The target is translation initiation factor IF-1 from the Terrabacteria group: MSATEERELEGTVVEVLPKAMFRVRLSKGGEVFAHVSGDVKSLITRVLPGDRVRLELSPYHPGRGRIVTVVSRQSTS

The starting nanobody, numbered sequentially along its chain: QVQLVESGGGLVQAGGSLRLSCTASGYGFSKFNLAWYRQAPGKERELVAAIIGNVVTLYADSVKGRFTISRDNTKNTVSLQMDSLKPEDTAVYYCNAFRPNTETGDIEYFWGQGTQVTVSS

The two are predicted to dock like this:
Amino acid sequence: MSATEERELEGTVVEVLPKAMFRVRLSKGGEVFAHVSGDVKSLITRVLPGDRVRLELSPYHPGRGRIVTVVSRQSTS
Amino acid sequence: QVQLVESGGGLVQAGGSLRLSCTASGYGFSKFNLAWYRQAPGKERELVAAIIGNVVTLYADSVKGRFTISRDNTKNTVSLQMDSLKPEDTAVYYCNAFRPNTETGDIEYFWGQGTQVTVSS
């Protein structure tokens, strides 16, 4: 795999699945399965439906990605 | 189920162009992610390009800048524009539709029968 620039994609977790798998709806459209990468598992222990995430798609299995960041929801009330 | 039929393959000289097309029948085309794969004799099938949803695209390094994947949800088609073709692009090209299946926890895949692309020097 080359060092070609990869764009992080944003999405919303729509379903939490067994074995730390997540169905994610991308903000630009489409759905993929995603997992939390090993480095961030200790930091992301509470991924819930509705959470916004950033993820990278697999160049080999494009229906799969890895969550690299969870973006916290903020209230304005 | 989704049924996929490829067209547009053929023989072309190196440096030439071809446009592959794949037409889907069945419900829910717009809910599928789409891809093109290829397989040369004696080699494993490899991803060429994918479009996730309507706008997110992925390309194999060997085809970046030369190939463009697109979809048309009103015609239920996915296309692969192939420019600057090389002899190493010679392969059978397969249309692929895929989506998460949460009942199985796996990706559900549907495949076309393939179309031959041959690039002569």
């Amino acid at each position: 795999m080359s060092a070609t620039e990869e764009r992080e994609l944003e999405g919303t977790v729509v379903e939490v699945l067994p074995k730390a798998m997540f169905r994610v709806r991308l903000s630009k459209g489409g759905e993929v399965f995603a997992h939390v990468s090993g480095d961030v598992k200790s930091l992301i222990t509470r991924v819930l439906p509705g959470d916004r995430v950033r993820l990278e798609l697999s160049p080999y299995h494009p229906g799969r990605g890895r969550i690299v960041t969870v973006v916290s929801r903020q209230s304005t009330s | 189920q989704v049924q996929l039929v490829e067209s547009g393959g053929g023989l072309v000289q190196a440096g030439g162009s071809l446009r592959l097309s794949c037409t889907a029948s069945g419900y829910g085309f717009s809910k599928f992610n789409l891809a093109w794969y290829r397989q040369a004799p004696g080699k494993e099938r490899e991803l060429v390009a994918a479009i996730i949803g309507n706008v997110v695209t992925l390309y194999a390094d060997s085809v970046k800048g030369r190939f463009t994947i697109s979809r048309d949800n009103t015609k239920n088609t996915v296309s692969l524009q192939m420019d600057s073709l090389k002899p190493e692009d010679t392969a059978v090209y397969y249309c692929n539709a895929f989506r998460p299946n949460t009942e199985t926890g796996d990706i559900e895949y549907f495949w076309g029968q393939g179309t031959q692309v041959t690039v002569s020097s």

All structures and outcomes here were computed, and none was measured in an experiment.

## Mutant 1

V56->Q + F98->M reduced predicted binding relative to the starting design, which remained the reference. Binder V56, in CDR2, had rested against target L9 and K28, while F98, in CDR3, covered target P62 and G63. The mutant could not be placed reliably. A polar amide and a flexible methionine may have fitted these largely nonpolar contacts less well.

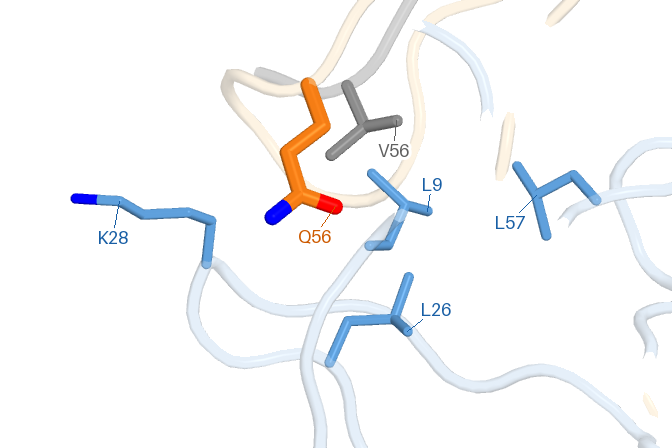
V56->Q near target L9, L26, K28 and L57, with the old side chain gray, the new one orange and target residues blue. These views use one predicted model apiece and draw its polar contacts as dashes; the description keeps to bonds found in a majority of the models.

## Mutant 2

I52->F + F98->Y + P100->V + I107->Q gave a poorer predicted binder. In the reference, CDR2's I52 lay against target L26 and P62, and CDR3's P100 and I107 flanked target F33. With no dependable pose, the new contacts were unknown. Extra bulk at 52 or added polarity at 98 and 107 could have disturbed the fit.

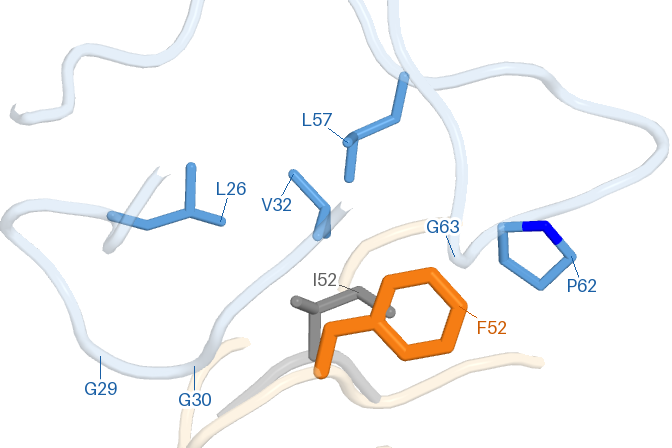
I52->F, overlaid on the earlier design's pose, near target L26, V32, L57 and P62.

## Mutant 3

N33->S + F98->Y was computed to be unfavorable. Binder N33, in CDR1, had hydrogen-bonded to the backbone of target E31, which a shorter serine might not reach. Tyrosine added a hydroxyl to the ring that had covered target P62 and G63. The binding mode became uncertain, and neither swap could be blamed alone.

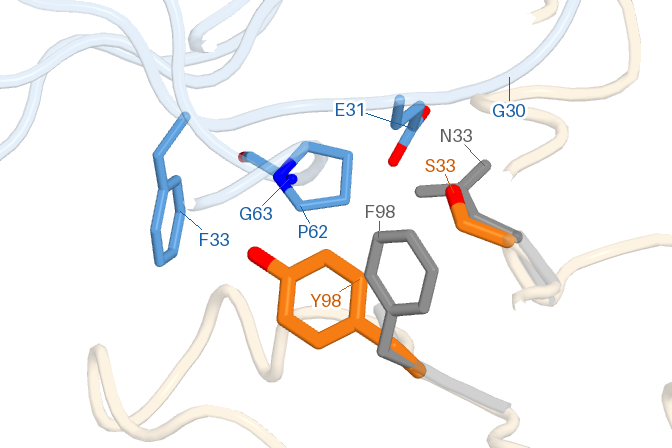
F98->Y + N33->S, overlaid on the earlier design's pose, with target E31, F33, P62 and G63.

## Mutant 4

With N33->G + G53->F + P100->V, the modelled interface deteriorated sharply. Glycine removed the side chain that had bonded to target E31, and valine replaced the proline lying along target E31, V32 and F33. Binder G53, in CDR2, had only grazed target G29 and G30, perhaps with little room for a ring. No convincing complex emerged.

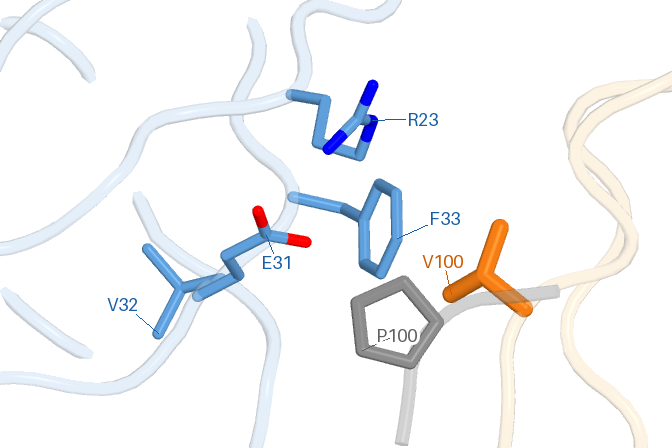
P100->V beside target R23, E31, V32 and F33.

## Mutant 5

V55->D + P100->A + D106->E + I107->P greatly reduced predicted binding and left the pose unresolved. Binder V55 had leaned on target K28, and aspartate brought no evident rescue despite its complementary charge. In CDR3, D106 had formed a salt bridge with target R64, and I107 had contacted target F33, G63 and R64. Alanine and proline plausibly left F33 less well covered.

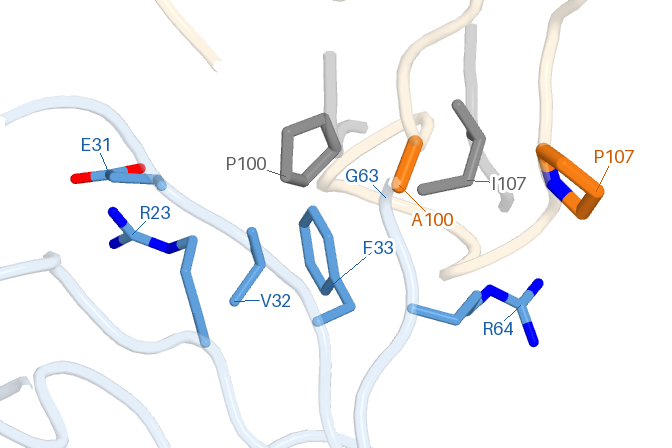
P100->A + I107->P with target E31, V32, F33 and R64.

## Mutant 6

G53->P + N54->L + D106->N + I107->P was a much poorer predicted binder. Binder N54 had made no consistent target contact, but asparagine at 106 removed the charge paired with target R64. The two prolines restricted the backbone of CDR2 and CDR3 and may have reshaped those loops, although the model was too uncertain to show this.

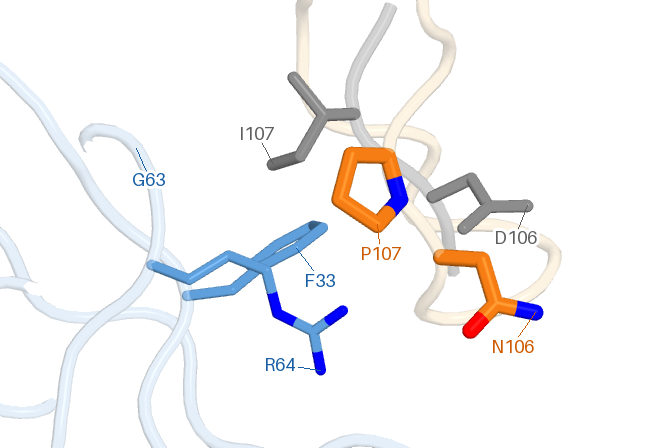
I107->P + D106->N near target F33, G63 and R64.

## Mutant 7

L58->I + F98->S + T102->L was computed to be strongly unfavorable. Binder L58, in CDR2, had nestled against target L57 and P62, and T102, in CDR3, against target E15, L17, R23 and F33. The mutant found no well-defined position. Losing the ring at 98 was a plausible cause, though the altered shapes at 58 and 102 could also have mattered.

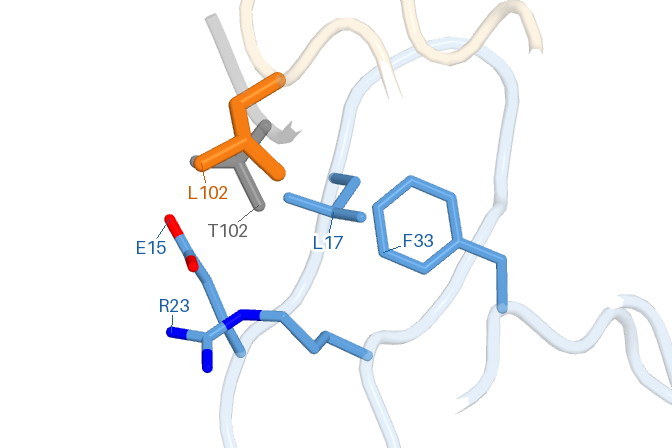
T102->L among target E15, L17, R23 and F33.

## Mutant 8

Predicted binding fell steeply with G53->R + L58->Y. Both swaps enlarged CDR2, one where glycine had skimmed target G29 and G30, the other where leucine had met target L57 and P62. Crowding was a reasonable guess, but there was no trustworthy pose in which to check it.

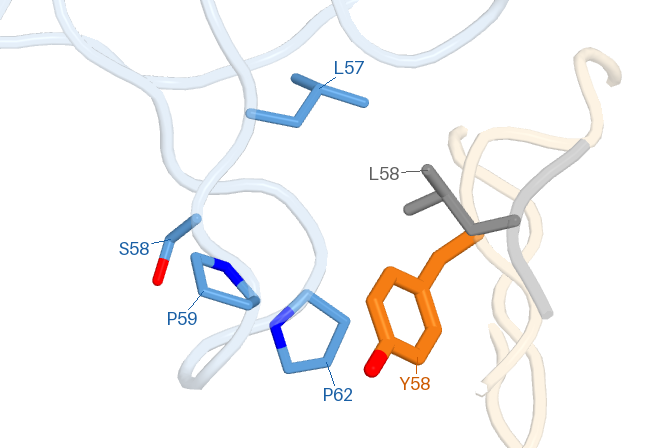
L58->Y near target L57, S58, P59 and P62.

## Mutant 9

The modelled interface also deteriorated severely with G53->N + L58->F + N101->S, and its geometry was unclear. Binder N101, in CDR3, had only brushed target F33. As in mutant 8, the loss of G53 came with a ring at 58. This suggested that CDR2 needed glycine's small size or flexibility, leucine's shape, or both.

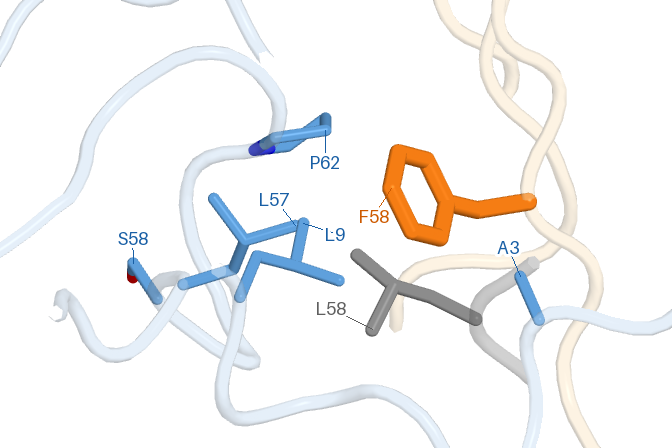
L58->F near target L9, L57, S58 and P62.

## Mutant 10

I52->D + L58->Y + G105->D produced a far poorer predicted binder that could not be positioned with confidence. Aspartate at 52 put a charge where isoleucine had met target L26 and P62, a nonpolar setting where shedding water would be costly. Binder G105, in CDR3, had lightly touched target F33 and R64, and an acid there did not offset the loss.

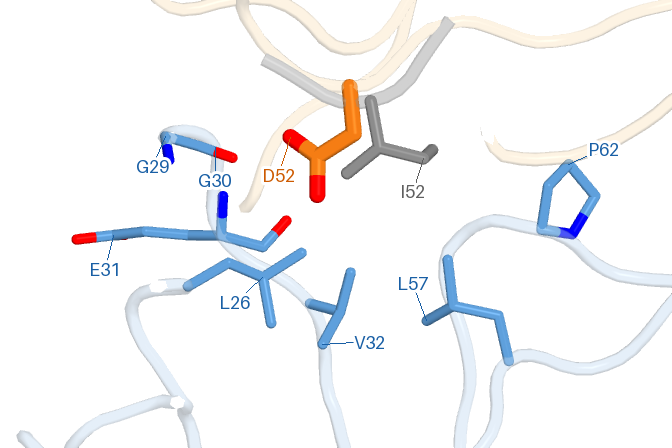
I52->D, overlaid on the earlier design's pose, near target L26, V32, L57 and P62.

## Mutant 11

T102->N + G105->V + D106->I reduced predicted binding, so the starting design was still the reference. Isoleucine could not keep the salt bridge to target R64, asparagine changed the side chain facing target L17 and F33, and valine added branching next to the CDR3 backbone. Without a settled pose, their effects could not be separated.

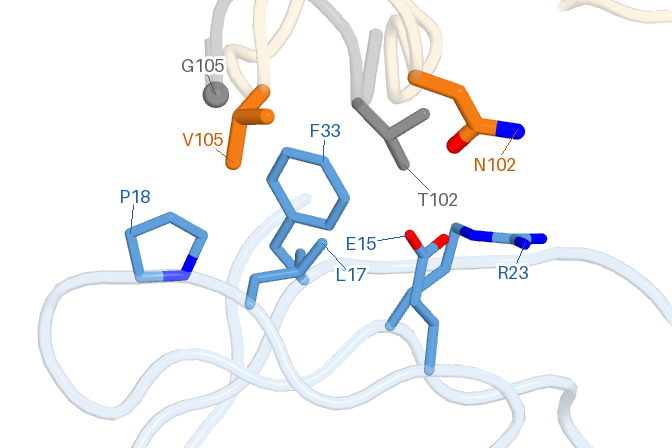
T102->N + G105->V with target E15, L17, P18, R23 and F33.

## Mutant 12

V55->I + G105->M improved predicted binding, and both swaps were carried into a new reference. Where G105 had merely grazed target F33 and R64, methionine reached target L17, P18 and M21. Its long, flexible, nonpolar side chain seemed suited to a hydrophobic patch that aspartate or valine would struggle to cover. I55 touched target K28 more lightly than valine had, making M105 the likelier contributor, though it was not tested alone.

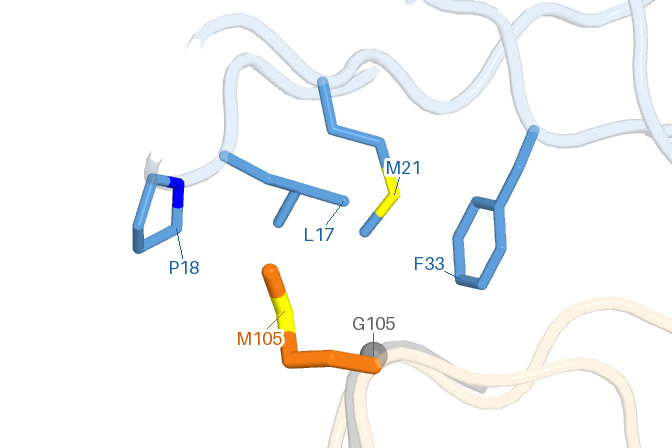
G105->M with target L17, P18, M21 and F33.

## Mutant 13

I55->W + T57->Y + Y59->F + P100->L was computed to be favorable, and this mutant became the reference. Binder positions 57 and 59, in CDR2, had previously made no lasting contact. Y57 now lay against target A3 and made a backbone-to-backbone hydrogen bond with target E6, while F59 met target A3 and E5. W55 only brushed target E6 and K28.

L100 kept proline's contacts with target E31, V32 and F33 and added R23, perhaps through a reach that valine and alanine lacked. Elsewhere, framework D61 gained a salt bridge with target R7. Binder I52 shifted from target L26 to V32, binder V56 shifted from target K28 to L26, and binder N33 lost its hydrogen bond. The gain probably reflected broader coverage, particularly of the target's N-terminal segment.

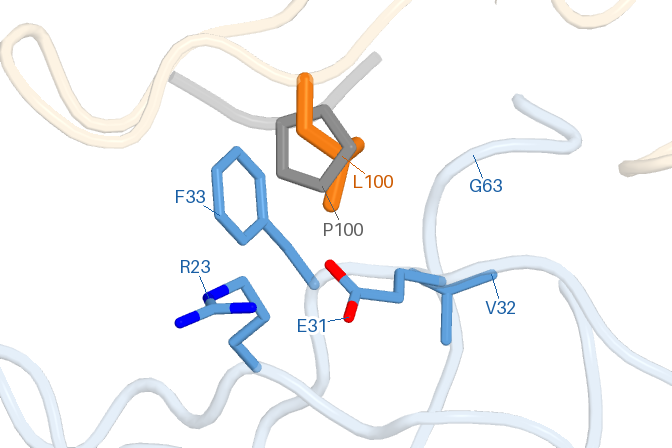
P100->L against target R23, E31, V32 and F33.

## Mutant 14

W55->F + F59->W + F98->Q + L100->A was a far poorer predicted binder than mutant 13 and was dropped. Glutamine removed the ring on target P62, and alanine cut back the side chain spanning target R23 and E31 to F33. Tryptophan also needed more room beside target A3 and E5. No reliable pose remained, but lost CDR3 packing was a plausible explanation.

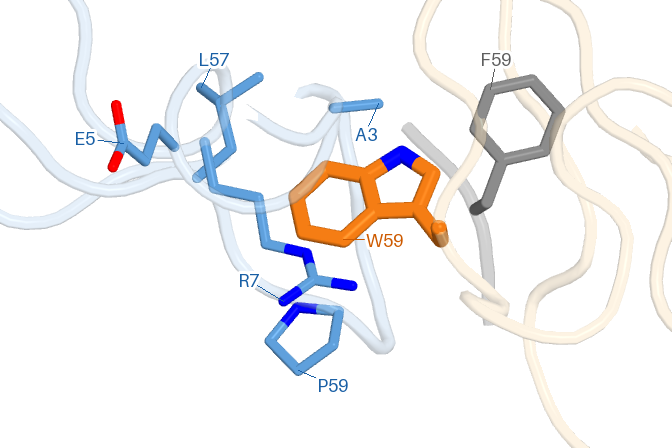
F59->W near target A3, E5, R7, L57 and P59.

## Mutant 15

T104->R + D106->E + Y109->H improved predicted binding over mutant 13, and all three CDR3 swaps entered the reference. The contacts did not explain why. Binder positions 104 and 109 had no persistent target contact before or after. E106 gave up the salt bridge and only skimmed target F33 and R64, while binder T102 lost contact with target R23. That salt bridge was evidently dispensable in this modelled background.

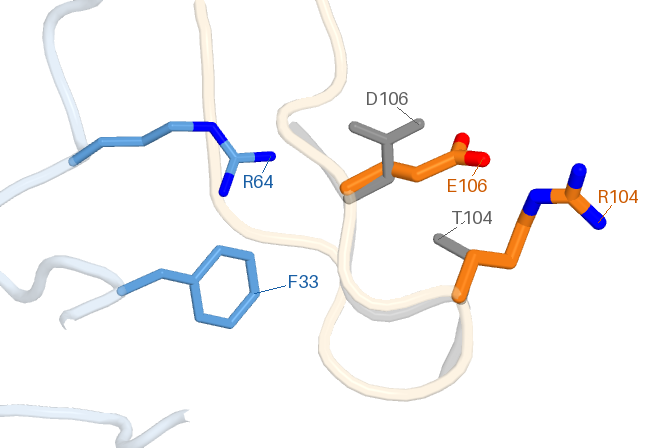
D106->E + T104->R with target F33 and R64.

## Mutant 16

With A50->V + Y57->M + L58->E + I107->N, the modelled interface deteriorated greatly, and the reference was kept. CDR2's V50 still contacted target P62, as alanine had, but M57 lost both the contact with target A3 and the backbone bond to E6. Binder L58 had fitted against target R7, L57 and P62, whereas glutamate only grazed target E6, R7 and L57. N107 held target F33 but lost G63 and R64.

Binder F59 also lost backbone hydrogen bonds to target E5 and R7, and framework K64 lost its salt bridge with target E5. Together, these losses suggested that the side chains at 57 and 58 had helped hold the neighboring backbones in register.

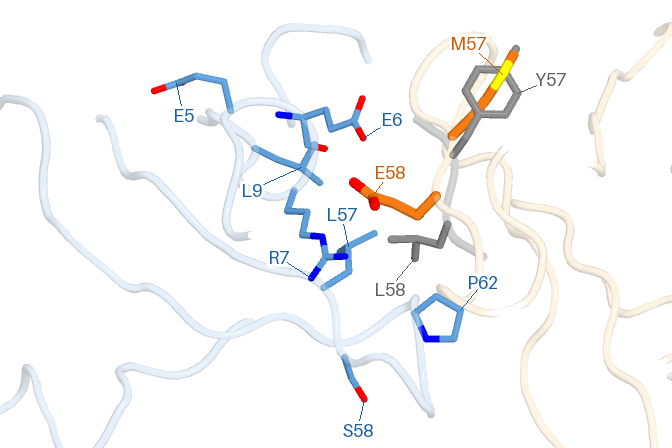
L58->E + Y57->M with target E5, E6, R7, L57 and P62.

## What the target wants

The best design was mutant 15, a far better predicted binder than the start, with a confidently modelled interface: QVQLVESGGGLVQAGGSLRLSCTASGYGFSKFNLAWYRQAPGKERELVAAIIGNWVYLFADSVKGRFTISRDNTKNTVSLQMDSLKPEDTAVYYCNAFRLNTERMEIEHFWGQGTQVTVSS

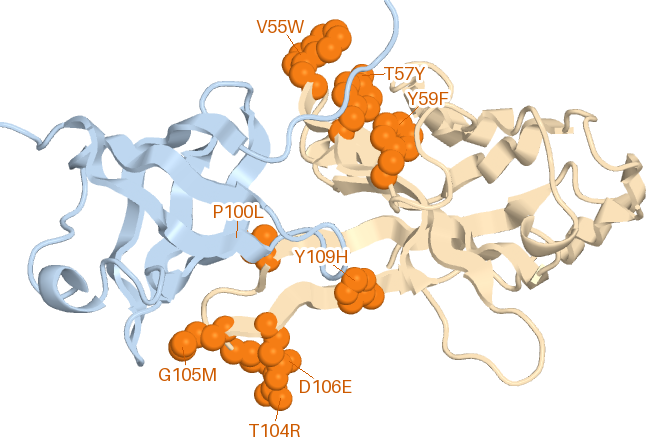
The whole final complex, with the target pale blue, the binder pale orange and side chains that differ from the start as orange spheres.

The predictions favored nonpolar coverage of two main areas. Target P62 was surrounded by binder L47, A50, L58 and F98, with binder I52 and V56 extending the surface over target G30, V32, L9 and L26. Target F33 was covered by binder L100, T102 and I107. Beyond it, a long, flexible hydrophobe at binder 105 reached target P18 and M21.

Along the target's N-terminal segment, the models favored tyrosine at binder 57 and phenylalanine at 59, both making backbone hydrogen bonds. Framework D61 and K64 supplied opposite charges to target R7 and E5, although K64 also sat close to the like-charged R7. Neither the hydrogen bond from binder N33 nor the salt bridge from binder 106 survived in the best design.

The predictions disfavored mutants that replaced binder G53 or F98, put rings or acids at 52 or 58, shrank 100 to alanine, or made 107 polar or proline. Every swap came with others, so these are patterns among combinations rather than proven effects of single residues.